Tuning a minibinder against an actinomycete dehydratase domain

The site on this FAS1-like dehydratase domain-containing protein from Actinomycetes posed a mixed chemical problem. It presented a strand edge with backbone groups to be hydrogen-bonded, largely nonpolar helical patches to be covered, and arginines around the rim. An 84-residue minibinder met it with a strand and two helices. All structures and changes in binding described here were computed, and none was measured.

Target sequence: MTDPWPGLDQPPEWQLPAAVTVEVTREAVHRFAIATGALSPLHHDVAEARAAGHPDLLAPRYFFVSLGLAMDQDRPRAELSQGGIALSDPLARHRVVAGETSVQWNGDIHAGDRIVITRTFIEQLHKEARSGPFDLYRFVRTYAKGDEVLVREHYARIAR

Starting binder: MKKRLEKLLEILEEQMKKLREKFKKIFAKAKKGKENGKEYIIMNGYLVEELEKLAKEANQLVTKYLAVKKQLEEEDEDDEDEDE

Predicted complex (target, then binder):
């Protein structure tokens, strides 16, 4: 009974921040909107956003992706950025790839928001496939303003 | 100087149009739904990998684009905005 992933009795995220706080800036919203072709003045003109009932620039729908990437980019060991799995052992040279992700929006993100991004380990499943054994790791990432969860992301990573 | 910056801006704008088309294709491939009035999407791992890669490329390109725009604004020293 030899598990190819020795020492994984701890959550794979134990070496990474479980939570970070990000201040959403007008520049960040503007930059993301430019990059993704979100041309609505709601993302670019504060006066227009406020006229439409928003407190400040409205972040585009997929803006949360940039916040999630920032969480990973703040890690001291960027060389271990295999989807949030810290694989420090040379024997753990298996590729880590993204699995299925689901995202639910419960509210909008605006410039000026202080967002707490929290990553919670849910489970690890050891599986057998024709290409060999692999592990499936599941996480939940929430993007919250105060007590209000604005975006909830259920994501997976596959370690082979 | 101004002429070269305008040419560079055109090149960067064309590159951004191509990038935006890639985002559009990724977003179109996501499964979409609603549950209890809340929108959700589902992306397989391939789409997630593409999205993350594209987001990094986009950040680099937007940085160059905004830098060139800022330089062009500075080269337009006849700032008429104060005449309003």
């Amino acid at each position: 009974m030899t598990d190819p992933w020795p020492g994984l009795d701890q959550p794979p995220e134990w070496q990474l921040p479980a939570a970070v706080t990000v201040e959403v800036t007008r520049e960040a919203v503007h930059r993301f909107a430019i990059a993704t072709g979100a041309l609505s003045p709601l993302h670019h003109d504060v006066a227009e956003a406020r006229a439409a009932g928003h407190p400040d620039l409205l972040a585009p729908r997929y803006f949360f992706v940039s916040l999630g990437l920032a969480m990973d980019q703040d890690r001291p060991r960027a060389e271990l950025s295999q989807g949030g799995i810290a694989l420090s052992d040379p024997l753990a040279r298996h590729r880590v790839v993204a699995g299925e992700t689901s995202v639910q929006w419960n509210g909008d993100i605006h410039a000026g928001d202080r967002i707490v991004i929290t990553r919670t380990f849910i489970e690890q499943l050891h599986k057998e496939a024709r290409s060999g054994p692999f592990d499936l790791y599941r996480f939940v990432r929430t993007y919250a303003k105060g007590d209000e969860v604005l975006v909830r992301e259920h994501y997976a990573r596959i370690a082979r | 100087m101004k002429k070269r910056l305008e040419k560079l801006l055109e090149i960067l704008e064309e590159q951004m149009k191509k990038l935006r088309e890639k985002f559009k294709k990724i977003f179109a491939k996501a499964k979409k739904g609603k549950e209890n009035g809340k929108e959700y999407i589902i992306m397989n791992g391939y789409l997630v990998e593409e999205l993350e890669k594209l987001a990094k490329e986009a950040n680099q390109l937007v940085t160059k684009y905004l830098a060139v725009k800022k330089q062009l604004e500075e080269e337009d020293e006849d700032d008429e905005d104060e005449d309003e």

The first candidate combined Tyr40→Arg and Gly45→Pro. Tyr40, on the binder's pairing strand, had rested against target Gln104, while Gly45, in the second helix, had only grazed target Ala98, Gly99 and Glu100. The pair ranked far worse than the start. Arg40 hydrogen-bonded to target Ser102, and Pro45 pressed against Gly99 and Glu100. Losing the aromatic ring or constraining the backbone could each have been responsible.

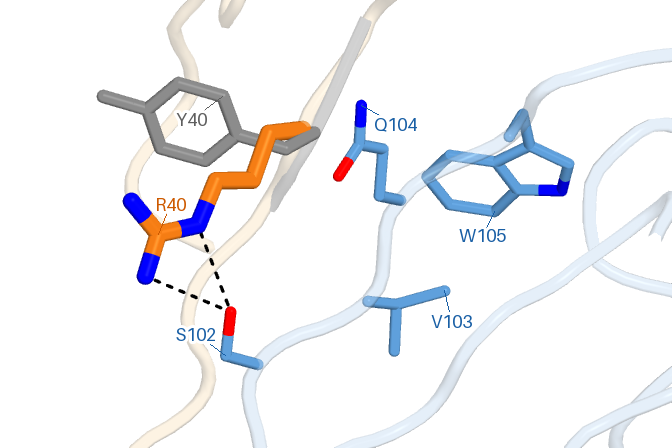
Tyr40→Arg beside target Ser102, Val103, Gln104 and Trp105, with the old side chain gray, the new one orange and the target's residues blue. Throughout, dashed lines are the polar contacts of just the one model drawn; the text counts only contacts that most of the models share.

Glu84→Tyr changed the binder's last residue, which had no lasting contact with the target. Predicted binding was essentially unchanged. The tyrosine found no steady partner either.

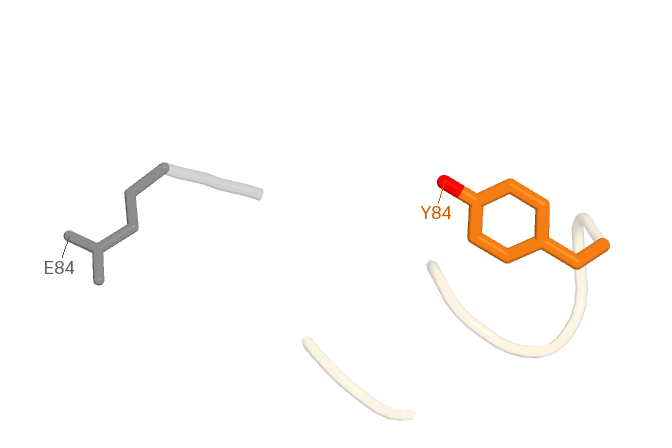
Glu84→Tyr, with the old binder laid onto the new pose and no target residue near enough to draw.

In the second helix, Glu52→Gln neutralized a residue that had touched target Leu69 and formed a salt bridge with Arg157. This candidate ranked level with the start. Gln52 kept Leu69 and hydrogen-bonded to the backbone of target Val65, perhaps offsetting the lost bridge.

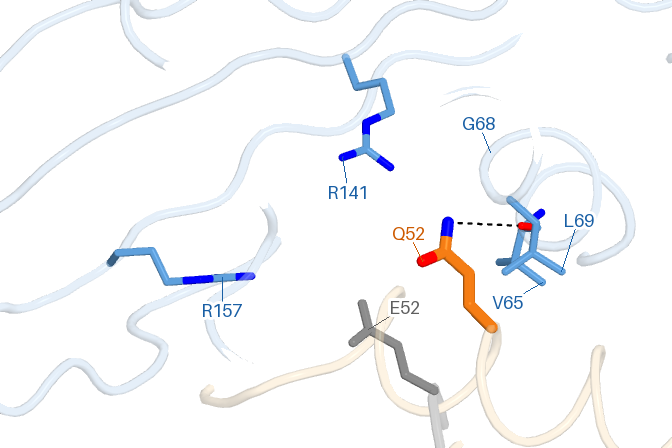
Glu52→Gln among target Val65, Leu69, Arg141 and Arg157.

Gly45→Arg put a long side chain where glycine had skimmed target residues 98 to 100. It was predicted to weaken binding. Arg45 did contact Ala98 and Gly99, but both it and the earlier proline were in poorer designs, suggesting that this spot needed glycine's small size or backbone freedom.

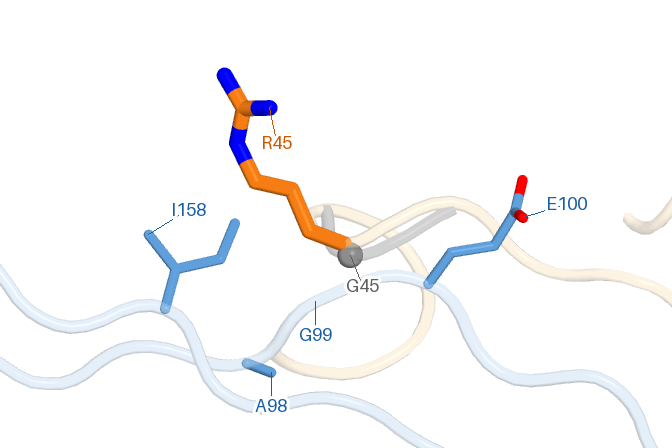
Gly45→Arg near target Ala98, Gly99 and Glu100.

Next came Glu49→Gln with Ala58→Pro, both in the second helix. Glu49 had lain against target Ala98 and hydrogen-bonded to its backbone, and Ala58 had brushed target Ala35. The ranking hardly moved. Gln49 preserved the hydrogen bond, which apparently needed no charge, and added Val97. Pro58 sat against Ala35, while binder Asn59 lost its backbone hydrogen bond to target Arg31.

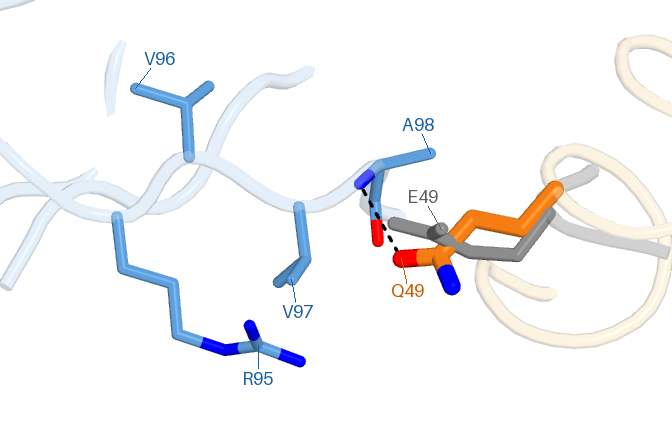
Glu49→Gln alongside target Val96, Val97 and Ala98.

Arg20→Phe was paired with Ile42→Met. From the first helix, Arg20 had hydrogen-bonded to the backbone of target Ile34 and covered Thr36 and Gly37; Ile42, on the strand, had touched target Glu100. The result was expected to be a much weaker binder. Phe20 made only glancing contact, Met42 reached Glu100 and Ser102, and two hydrogen bonds to target Arg31 disappeared. Phenylalanine's inability to donate a side-chain hydrogen bond was a plausible cause, though the methionine could not be excluded.

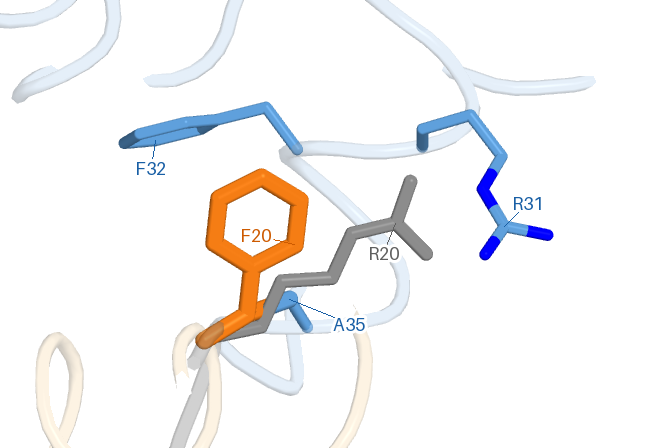
Arg20→Phe with target Arg31, Phe32 and Ala35, the old binder laid onto the new pose.

Asn59→Gly removed a side chain from a binder residue that had hydrogen-bonded to target Arg31 through both side chain and backbone. It made no appreciable difference to predicted binding. The backbone bond survived, so the amide seemed dispensable.

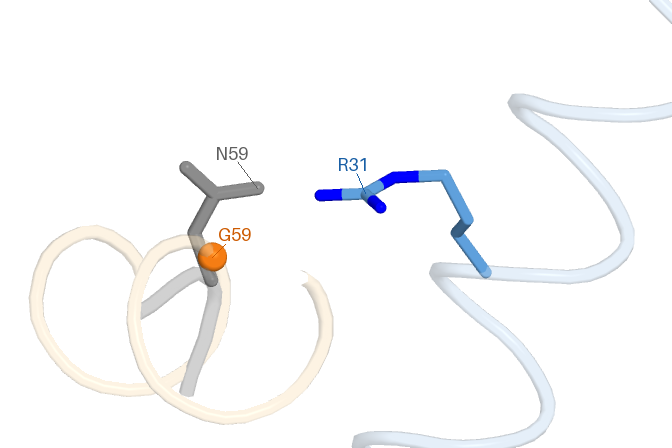
Asn59→Gly next to target Arg31.

Ala55→Thr enlarged a second-helix residue that had scarcely reached target Leu69. The candidate ranked better and became the running best. Thr55 fitted against target Val65, Ser66 and Leu69. Its small branched side chain probably filled space that alanine had left empty, with a methyl group suited to the nonpolar neighbors.

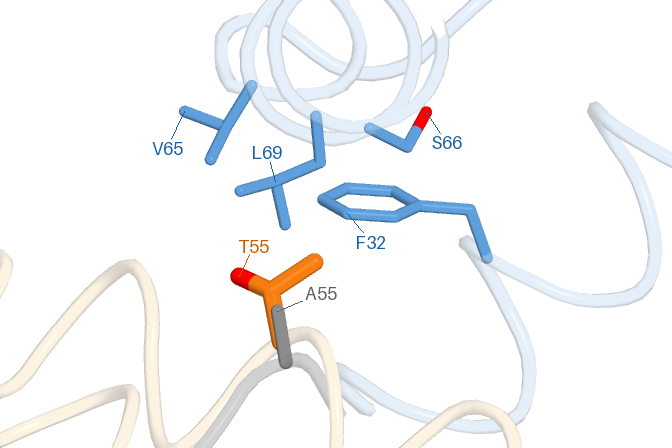
Ala55→Thr among target Phe32, Val65, Ser66 and Leu69.

On that background, Arg20→His was tried with Val48→Asn. Arg20 had bonded to the target's Ile34 backbone, and Val48, in the second helix, had leaned on target Ala98. Together they were predicted to weaken binding. His20 bonded to the backbones of Ile34 and Gly37, and Asn48 to target Thr101 and the Gly99 backbone, while the Glu52 salt bridge was lost. The new polar contacts may not have repaid the cost of stripping water from an amide where valine had been.

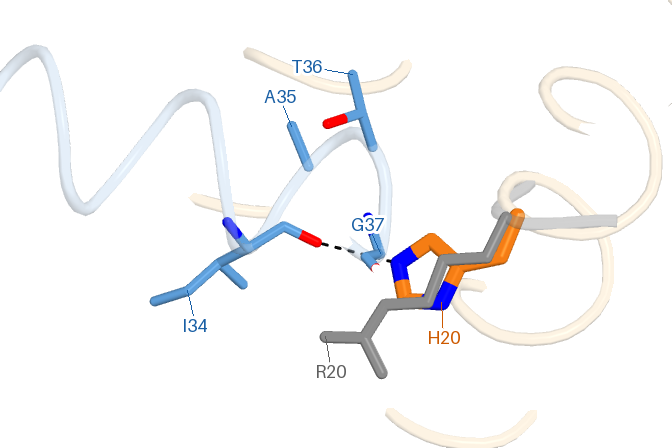
Arg20→His beside target Ile34, Ala35, Thr36 and Gly37.

Val62→Ala shortened a second-helix side chain that had contacted target Arg31, Ile34 and Ala35. It ranked about even with the running best. Ala62 retained Arg31 and Ala35, and binder Leu66 picked up target His30 and Ile34, possibly compensating. Binder Asn59 and Thr63 lost their hydrogen bonds to Arg31 at no evident cost.

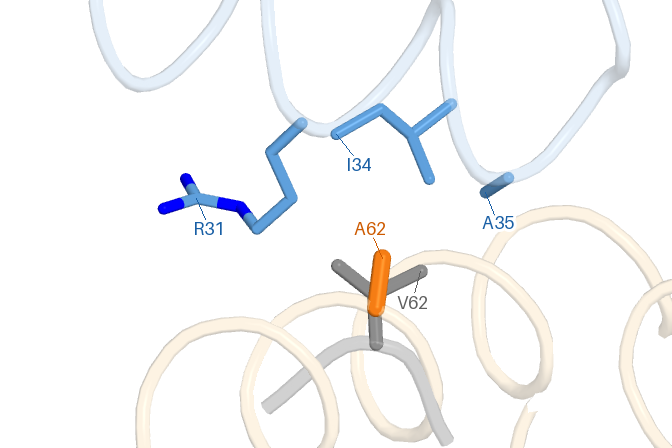
Val62→Ala facing target Arg31, Ile34 and Ala35.

Val62→Ala was then combined with Glu84→Tyr, changing that same helix contact and the free tail together. Predicted binding again held steady. Binder Leu66 once more covered Ile34, Asn59 exchanged target Arg31 for Ser66, and Tyr84 remained unengaged.

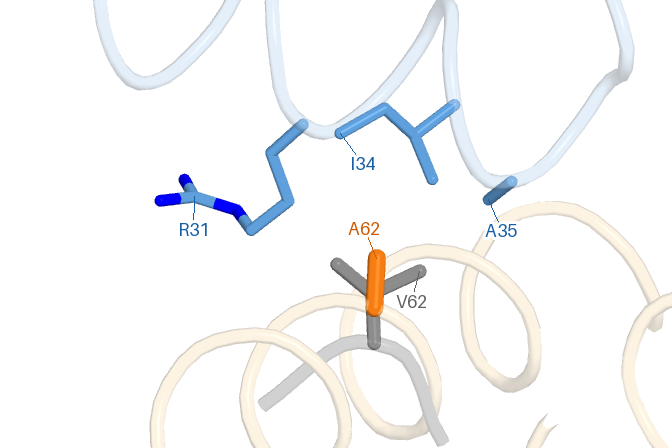
Val62→Ala and target Arg31, Ile34 and Ala35 in the double mutant.

Arg20→His alone replaced the arginine that lay over target Thr36 and Gly37 and bonded to Ile34. The ranking stayed much the same. His20 kept those contacts and added the Gly37 backbone bond, so a neutral donor apparently sufficed. This pointed to Asn48 as the liability in the earlier pair.

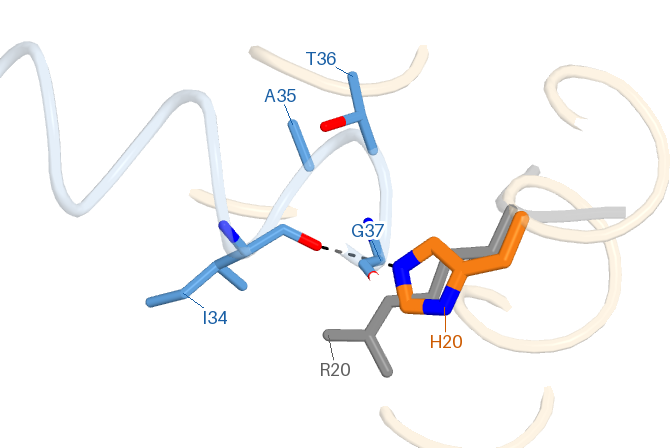
Arg20→His as a single mutation, near target Ile34, Thr36 and Gly37.

Another candidate joined Ala58→Gly to Glu84→Tyr. Ala58 had been in marginal contact with target Ala35, and Glu84 had had no steady partner. This design was expected to be a stronger binder, and both mutations entered the running best. Gly58 still only grazed Ala35, but binder Thr55 gained target Phe32 and Leu66 gained Ile34, while the Asn59 and Thr63 bonds to Arg31 vanished. Removing a methyl group may have let the helix settle more snugly. Tyr84 had been neutral before, which favored that reading, although Gly58 was never tested alone.

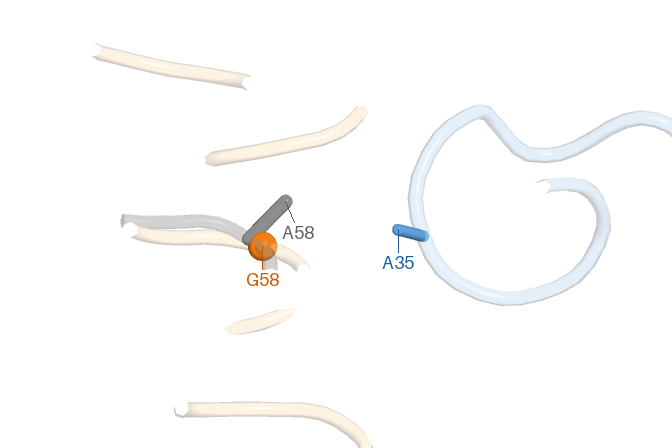
Ala58→Gly opposite target Ala35.

Glu39→Lys reversed a charge on the binder's strand, where glutamate had formed a salt bridge with target Arg61 and a backbone hydrogen bond with Trp105. The candidate ranked neither better nor worse. Lys39 sat near the like-charged Arg61 but kept the backbone bond, suggesting that strand pairing mattered more here than charge.

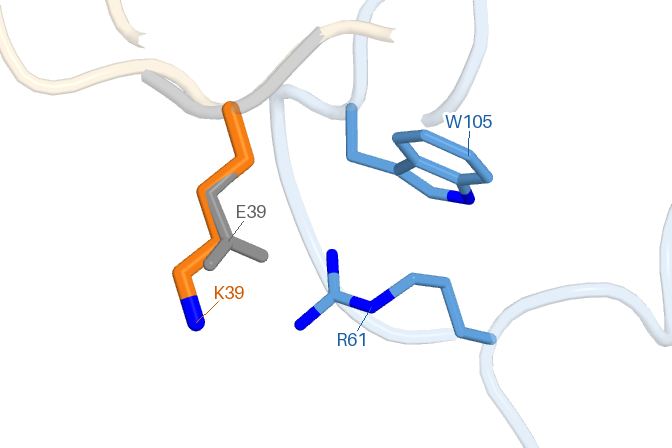
Glu39→Lys near target Arg61 and Trp105.

Val62→Ala returned on the new running best, where valine still touched target Arg31, Ile34 and Ala35. Little change in binding was predicted. Ala62 let go of Ala35, while binder Tyr65 reached Ile34 and Thr63 regained Arg31. Neighbors again appeared to make up the difference.

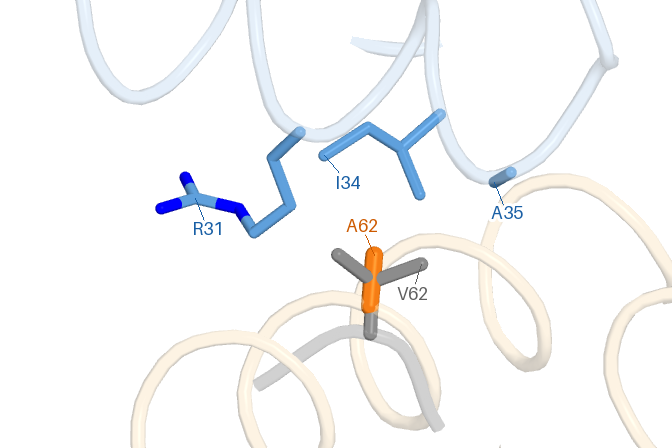
Val62→Ala in the Gly58 background, with target Arg31, Ile34 and Ala35.

Val48→Met and Lys56→Ile altered second-helix residues that had contacted target Ala98 and Leu69, respectively. The pair ranked on a par with the running best. Met48 shifted to target Thr101, Ile56 stayed on Leu69, and the Glu52 salt bridge dropped out. Methionine's acceptance, unlike asparagine's, fitted a preference for nonpolar side chains at position 48.

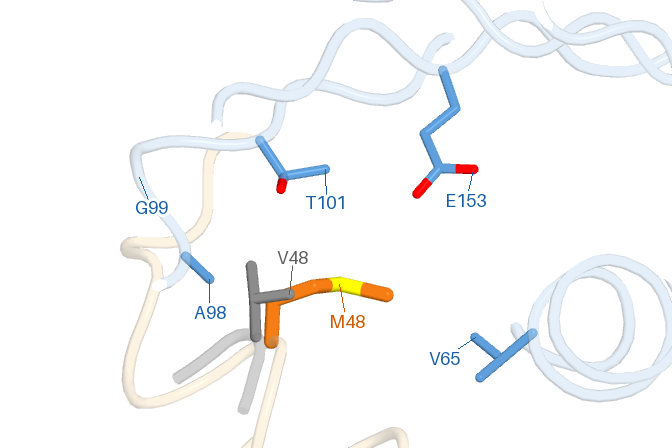
Val48→Met among target Val65, Ala98, Gly99 and Thr101.

Leu19→Met, in the first helix, came with Gly58→Val, in the second. Both old residues had lain just within reach of target Ala35. The combination was predicted to weaken binding greatly. Met19 had no steady target contact, Val58 pressed on Ala35, and binder Thr55 lost Phe32. The branched valine may have propped the helix away, though proline had been tolerated there in an earlier background and Met19 could have contributed.

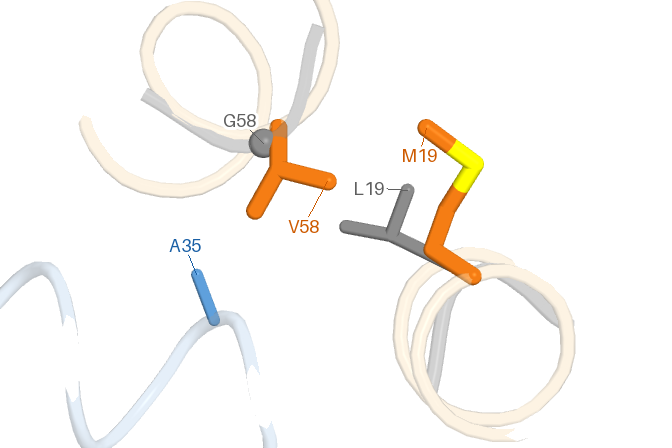
Gly58→Val and Leu19→Met around target Ala35.

The best design overall therefore carried Ala55→Thr, Ala58→Gly and Glu84→Tyr. It ranked far better than the start, and its interface was predicted with confidence.

Final binder: MKKRLEKLLEILEEQMKKLREKFKKIFAKAKKGKENGKEYIIMNGYLVEELEKLTKEGNQLVTKYLAVKKQLEEEDEDDEDEDY

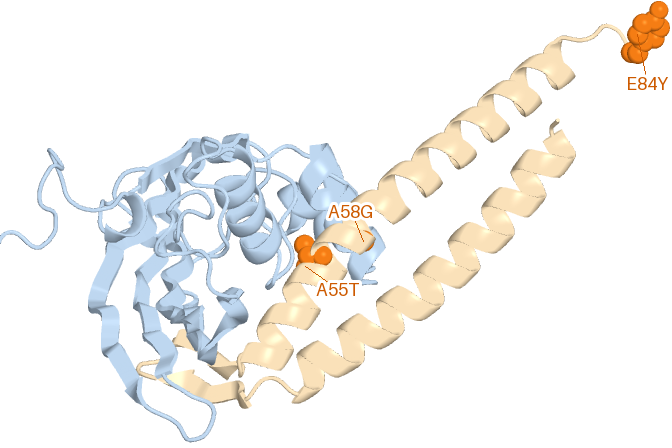
The whole final complex, with the target pale blue, the binder pale orange and the side chains that differ from the start as orange spheres.

What the predictions favored was strand pairing combined with a closely fitted helix. Binder residues 39, 41 and 43 supplied backbone bonds to target Trp105, Val103 and Thr101, with Tyr40 against Gln104 and Ile41 against Tyr62, Val103 and Trp105. Binder Phe23 and Phe27 covered target Ala35, Thr36 and Tyr62, although neither was varied. The clearest single gain came from threonine at binder position 55, which ended up against target Phe32, Val65, Ser66 and Leu69. The predictions also favored glycine at 45, probably glycine at 58, a nonpolar residue at 48, and a hydrogen-bond donor such as arginine or histidine at 20.

The salt bridges to target Arg61 and Arg157, the hydrogen bonds to Arg31 and the extra bulk of binder Val62 all appeared expendable. The changes to avoid were a large side chain at 45, asparagine at 48 and, less certainly because they were tested only in pairs, phenylalanine at 20, arginine at 40, proline at 45 and valine at 58.